The target is a DUF4404 family protein from Methylococcaceae.

Target sequence: MSQQKLNDVIHELKNQIASLEVSDAQAKQKLQSLVEGLEEKLRSPADAGHHHGLVEEVRDSVEHFEVEHPRITAILNDLMMTLSNMGI

Starting nanobody sequence, numbered sequentially along the chain: QVQLVESGGGLVQAGGSLRLSCVVSGSVSNVLLVGWYRQAPGKQRELVAAIYGTGGLHYVDSVKGRFTISKDNAKKTVYLQMNSLKPEDTADYFCNLFLGGGSGRDVWGQGTQVTVSS

Co-folded model of the target and the binder:
Amino acid sequence: MSQQKLNDVIHELKNQIASLEVSDAQAKQKLQSLVEGLEEKLRSPADAGHHHGLVEEVRDSVEHFEVEHPRITAILNDLMMTLSNMGI
Amino acid sequence: QVQLVESGGGLVQAGGSLRLSCVVSGSVSNVLLVGWYRQAPGKQRELVAAIYGTGGLHYVDSVKGRFTISKDNAKKTVYLQMNSLKPEDTADYFCNLFLGGGSGRDVWGQGTQVTVSS
């Protein structure tokens, strides 16, 4: 599974963050933190410990967003699958 | 070359029912979300109901218990069953596919008008 697919998902998350309104400030900050963590993990060589913690963070984010943010949730579901295919 | 064609809209009295259909043509893969949106005059388009690629369902509060989204994969068709219709449901209804595979992509139909008279 390619790093390019992960980078594509990160790009889409950034687009969704940019479209969030001011009233969604907590959601925006949570997604920005996730994106930063994803980008940092991509810069680090493959390390099973790094990917494991990241999968849990994404799962927690899905639970947080699924009530009011279905499009973000759909992207996070895709991210979960992408990380799983990379060996978690 | 994915295309969506909505049908089933029309004029109905309050309390009535309609079933919208959205036929998907062309090859499609990596569907993250399929959904129905609506846009009333002078308002922004809003999500009404959706099916995640994982199978889960989502409804906005204003339609919960009245609307049901479903799909028939063999017919490549997405449905929206609308019961107990209210004048506030009057809008153009649009089918949407939200596709993955990079730069998230939306495919929209041309819409079908629903008018609910009081």

All structures and outcomes here are computed predictions, and none has been measured in an experiment.

The thing to know about T54N+F98R is that it is predicted to weaken binding greatly relative to the starting nanobody, which remains the running best. Originally, T54 in CDR2 rests against target N77, and F98 in CDR3 against target E12, R71 and I75. The variant cannot be placed reliably. A positive charge beside target R71 may be repelled, but neither substitution is isolated here.

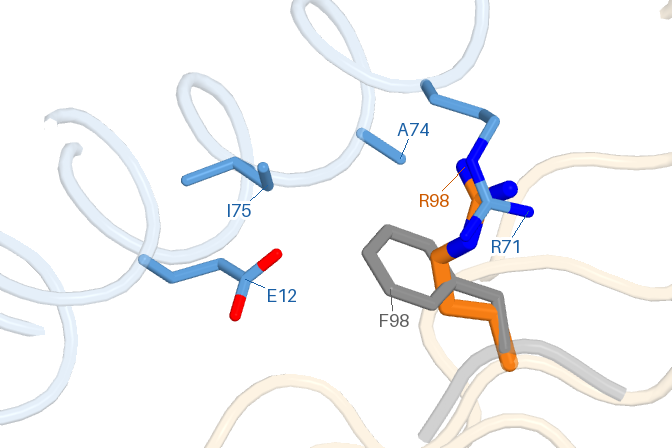
F98R is laid onto the earlier pose near target E12, R71 and I75, with the old side chain gray, the new one orange and target residues blue. Here and below, any dashes link polar atoms that lie close in one sampled model; the discussion ignores those that don't recur across predictions.

Of the running best and L33H+T54S+G102A, the better predicted binder is by far the running best. There, L33 in CDR1 lies against target P70 and R71, T54 meets target N77, and G102 in CDR3 grazes target D8. No dependable complex emerges for the variant, perhaps because polar histidine suits the proline surface less well than leucine.

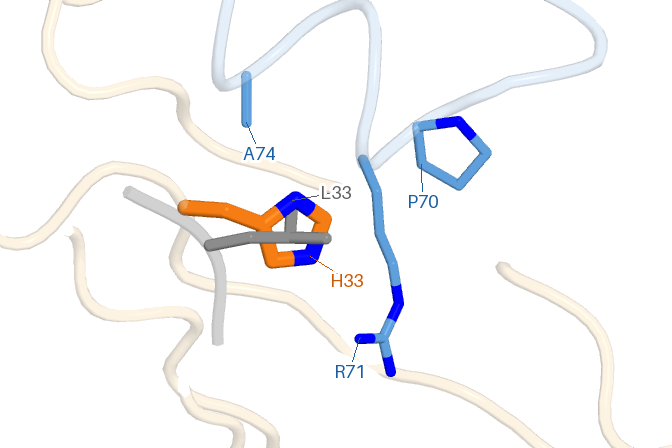
L33H is shown with target P70, R71 and A74.

Variant Y52D+F98Y has much lower predicted affinity than the running best. In CDR2, Y52 covers target P70, T73 and A74, whereas aspartate only brushes target N77. The binder's Y98 keeps the phenylalanine's contacts and adds hydrogen bonds to target E12 and Q16. These gains apparently cannot repay the loss of an aromatic face against the helix.

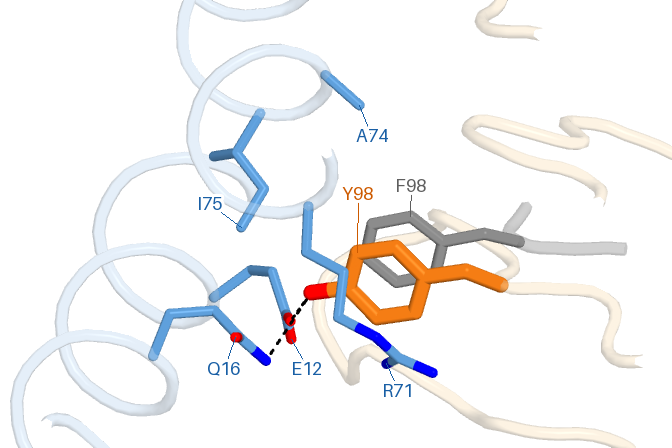
F98Y is shown with target E12, Q16, R71 and I75.

The point about S103G is that it strengthens the modelled interaction. This CDR3 serine hardly reaches target E12, but glycine hydrogen-bonds through its backbone to target H11 and N15. The backbone bond to target E12 also passes from binder G104 to G101. Glycine's flexibility probably lets the loop settle along the helix, and the design becomes the running best.

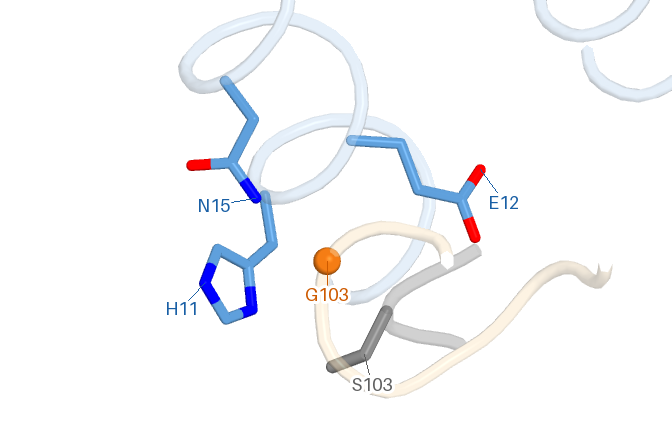
S103G is shown with target H11, E12 and N15.

Between the running best and G100Y+G102L, the prediction strongly favors the running best. In CDR3, G100 only skims target E12, while tyrosine spreads over target K5, D8, V9 and E12 and hydrogen-bonds to D78. However, binder position 102 loses its faint touch on target H11, and the loop's backbone bonds to target E12 and N15 disappear. The added bulk seems to displace the loop.

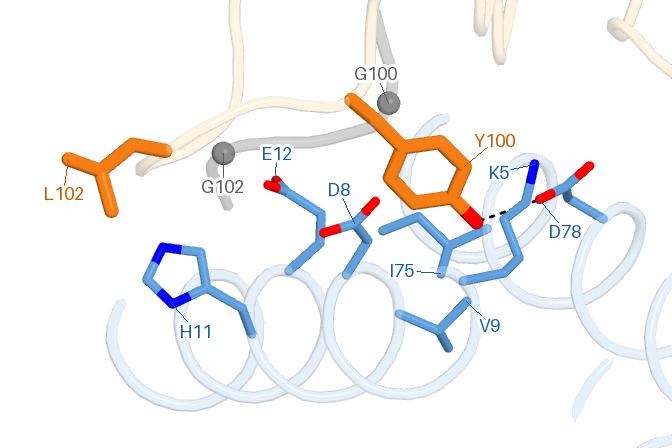
G100Y+G102L is shown with target K5, D8, H11, E12 and D78.

For H58W+F98W+G102H, computed affinity is higher than for the running best. In CDR2, W58 keeps histidine's contact with target P70 and adds hydrogen bonding to the backbone of target E66 and V67. Binder W98 still lies on target R71 and I75, and H102, like glycine, scarcely meets target H11. Binder N96 gains a hydrogen bond to target R71. Tryptophan's broad ring and donor group plausibly help, though the credit cannot be divided. All three substitutions are carried forward.

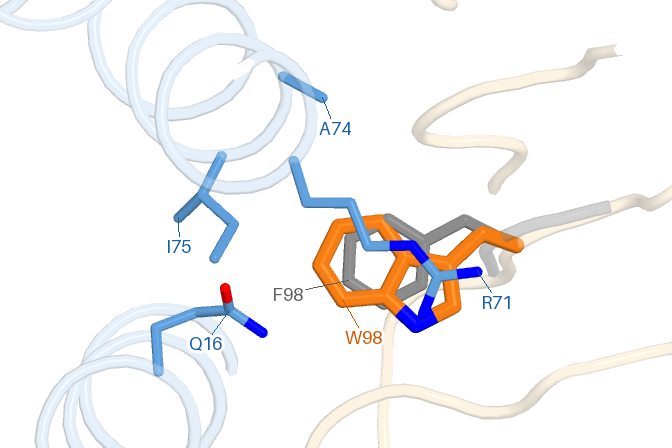
F98W is shown with target Q16, R71, A74 and I75.

What matters about Y52M+W58M is that it sharply weakens the predicted interaction. Binder M52 trades target P70 for N77, and M58 reaches target P70 and T73 but lacks tryptophan's bonds to the target backbone. Framework Y37 also loses its hydrogen bond to target R71. Flexible hydrophobic chains appear to be poor replacements for these rings.

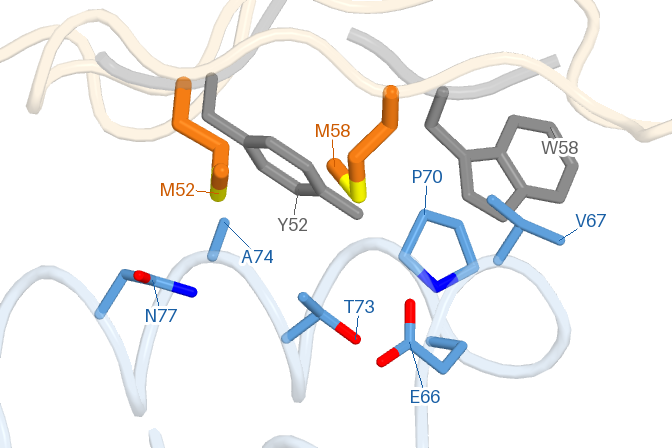
Y52M+W58M is shown with target E66, V67, P70, T73 and N77.

Of the running best and L32I+H102K+G103S, the running best is expected to bind far better. In CDR1, I32 adds target I75 to leucine's contact with D78, while binder K102 stays peripheral. Restoring serine at 103 accompanies the loss of CDR3 backbone bonds to target H11, E12 and N15. This fits a need for glycine, although the other substitutions may contribute.

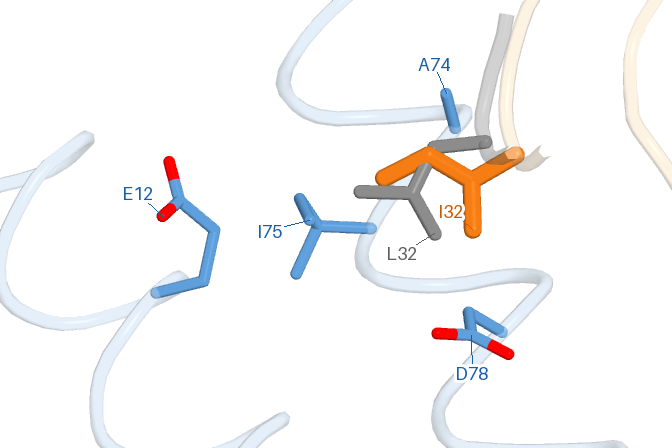
L32I is shown with target E12, A74, I75 and D78.

Variant T54N has about the same predicted affinity as the running best and is not kept. Asparagine rests against target N77 as threonine does, and binder W98 picks up target A74. One small polar side chain seems to serve as well as the other.

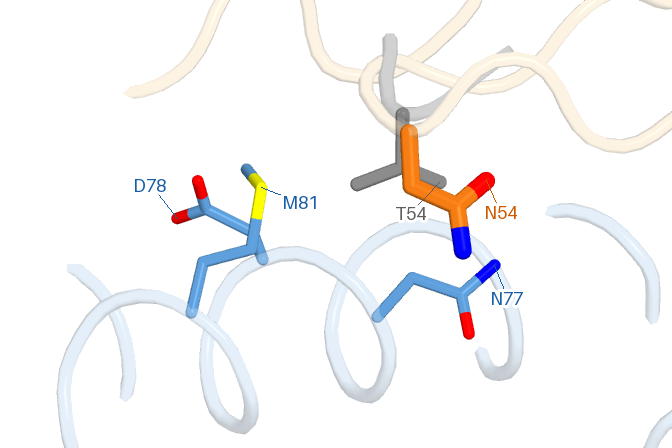
T54N is shown with target N77, D78 and M81.

The thing to know about V34A+T54N is that it strengthens the computed interaction. Binder N54 now reaches target M81 as well as N77, while position 34 in CDR1 has no lasting target contact before or after. Since T54N alone is neutral, V34A appears to make the difference in this pairing, perhaps by adjusting the nanobody's internal packing, though the contacts do not show how. Both substitutions join the running best.

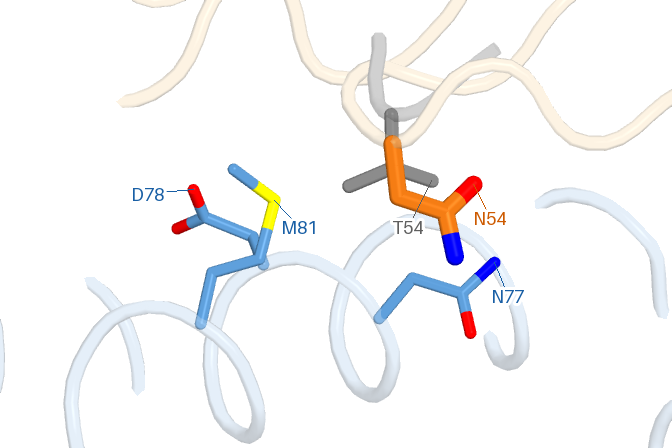
T54N appears beside target N77, D78 and M81.

Set against L33V+W98F+G104R, the running best is much the better predicted binder. Its L33 touches target A74, its W98 spans target R71, A74 and I75, and its G104 in CDR3 grazes target E12. The variant has no trustworthy placement. Shrinking the hydrophobic side chains may loosen the fit, and arginine may disturb the loop.

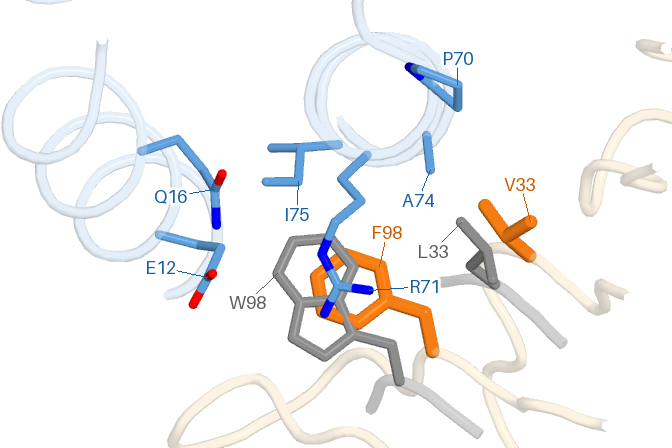
L33V+W98F is shown with target P70, R71, A74 and I75.

For Y52Q+W98T+H102T, modelled affinity falls far below that of the running best. The design removes the rings that cover target P70, R71, T73, A74 and I75, along with a histidine lightly touching target D8 and H11. Its binding geometry is uncertain, but lost aromatic surface is a likely cause.

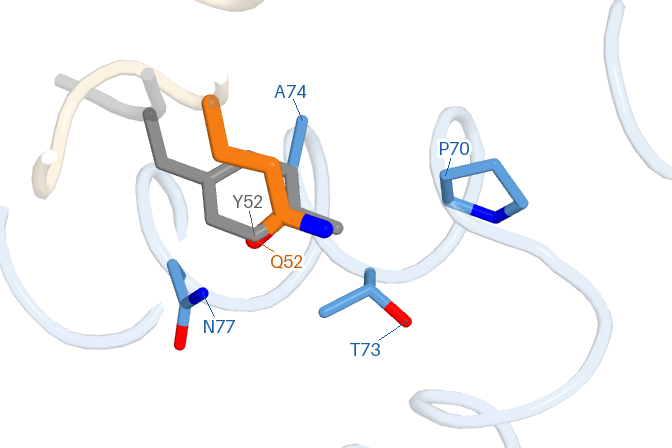
Y52Q is shown with target P70, T73, A74 and N77.

The point about L32I alone is that it greatly weakens predicted binding. Leucine lies against target D78, whereas isoleucine shifts to target A74 and I75. Binder N96, G101 and G103 lose their hydrogen bonds to target R71, E12 and H11, respectively. The isomers differ only in branching, which suggests that shape at this CDR1 position helps to seat CDR3.

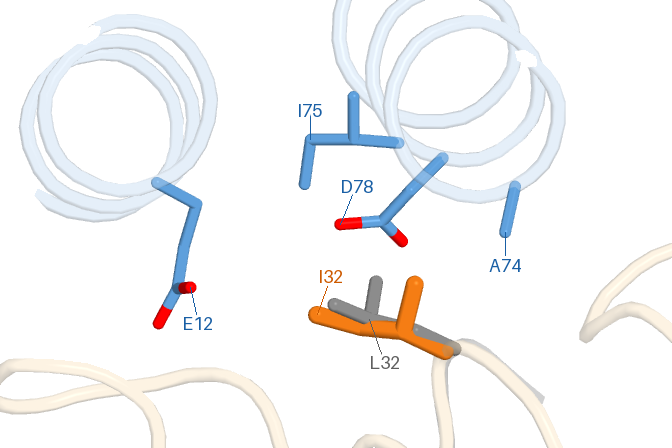
L32I appears beside target E12, A74, I75 and D78.

Between the running best and L32N+Y52W+G104L, the prediction heavily favors the running best. Binder L32 and Y52 normally meet the target helix between P70 and D78, with G104 just reaching target E12. The variant yields no reliable arrangement, so contacts cannot distinguish the effect of polarity at 32 from that of bulk at 52 or 104.

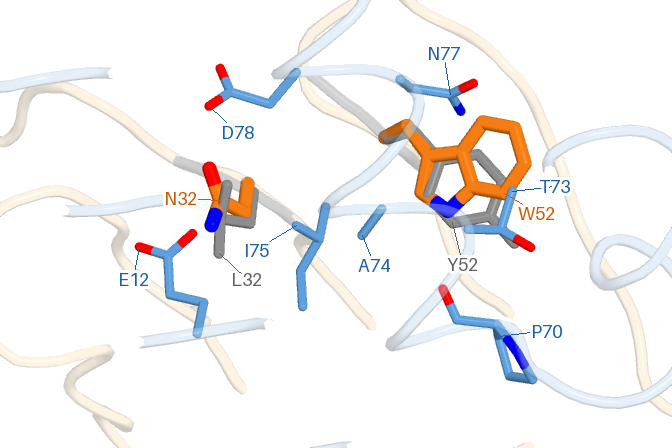
L32N+Y52W is laid onto the earlier pose near target P70, T73, A74 and D78.

Variant L32Q+H102T has far lower computed affinity than the running best, and its position on the target is unresolved. Binder H102 only brushes target D8 and H11, so replacing the leucine against target D78 with polar glutamine is the likelier cause.

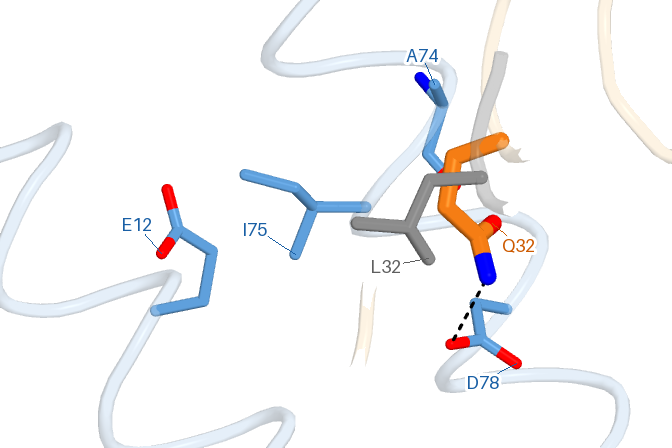
L32Q is shown with target E12, A74, I75 and D78.

What matters about W58Y+W98L is that it severely weakens the modelled interaction. Binder Y58 retains target P70 but loses the hydrogen bond to the backbone of target V67. Binder L98 keeps target R71 while giving up A74 and I75, and the bond from binder N96 to target R71 also goes. The smaller side chains seem to do only part of each tryptophan's work.

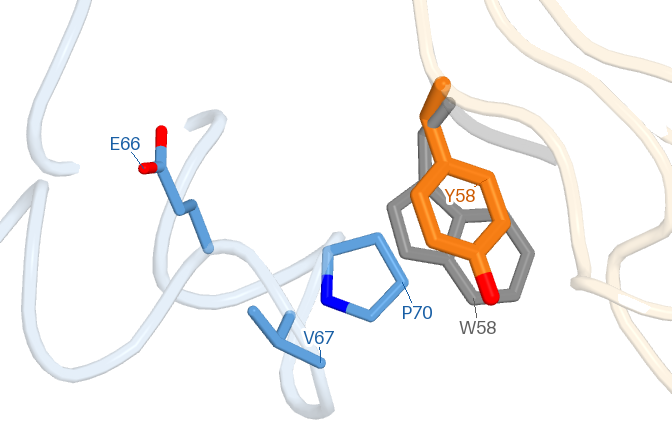
W58Y is shown with target E66, V67 and P70.

Of the running best and N54F, the better predicted binder is the running best. Phenylalanine keeps asparagine's contact with target N77 but loses M81. Binder L33 and W98 both leave target A74, gaining target P70 and Q16, respectively. A large ring here may nudge the rest of the interface out of place.

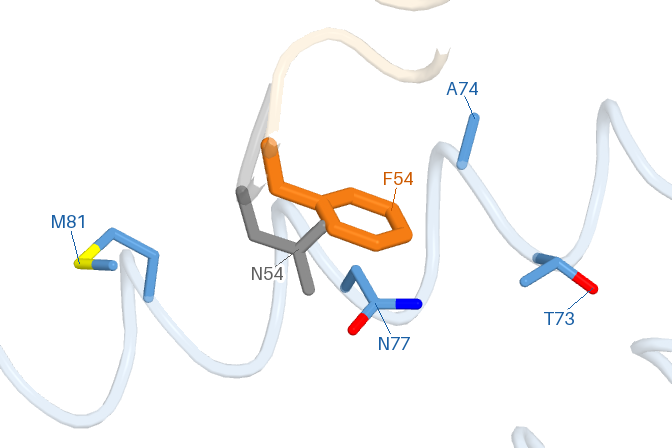
N54F is shown with target T73, A74, N77 and M81.

For L32Y+D106Y, expected affinity is far lower than for the running best. Binder Y32 adds target E12 and I75 to leucine's contact with D78, but in CDR3 the salt bridge from D106 to target R71 gives way to a glancing touch. The same CDR3 hydrogen bonds vanish as with L32I, so both lost charge pairing and altered shape at 32 may contribute.

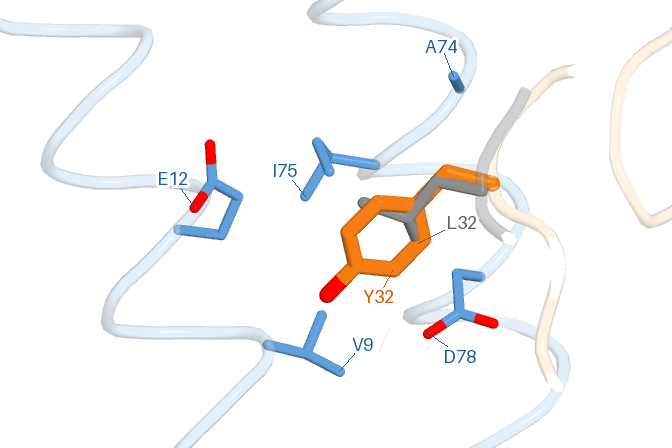
L32Y is shown with target V9, E12, I75 and D78.

The best design overall is V34A+T54N+H58W+F98W+G102H+S103G, which is predicted to bind far better than the starting nanobody.

Final sequence: QVQLVESGGGLVQAGGSLRLSCVVSGSVSNVLLAGWYRQAPGKQRELVAAIYGNGGLWYVDSVKGRFTISKDNAKKTVYLQMNSLKPEDTADYFCNLWLGGHGGRDVWGQGTQVTVSS

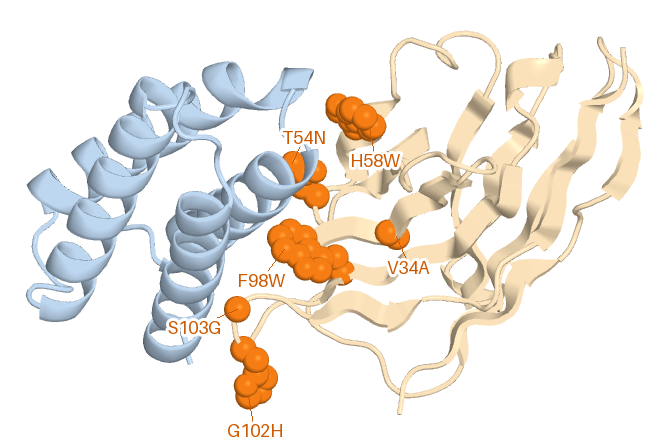
The final complex is shown with the target pale blue, the binder pale orange and the side chains that differ from the start as orange spheres.

The predictions favor a binder that covers the target helix from P70 to I75 with aromatic rings: tyrosine at 52 and tryptophans at 58 and 98, supported by L33 and framework L47. They also favor polar partners for target R71, namely hydrogen bonds from binder Y37 and N96 and a salt bridge from D106. Along target H11, E12 and N15, the binder's backbone makes the bonds, through glycines at 101 and 103. Leucine is preferred at binder position 32, and asparagine at 54 when paired with alanine at 34.

The predictions argue against isoleucine at 32 and phenylalanine at 54. Less directly, because the substitutions come in combinations, they discourage other replacements of L32, loss of the aromatic rings, a positive charge at 98, bulk at 100 or 104, and removal of the charge at 106. Added contacts tend not to improve modelled binding when they cost CDR3 its hydrogen bonds.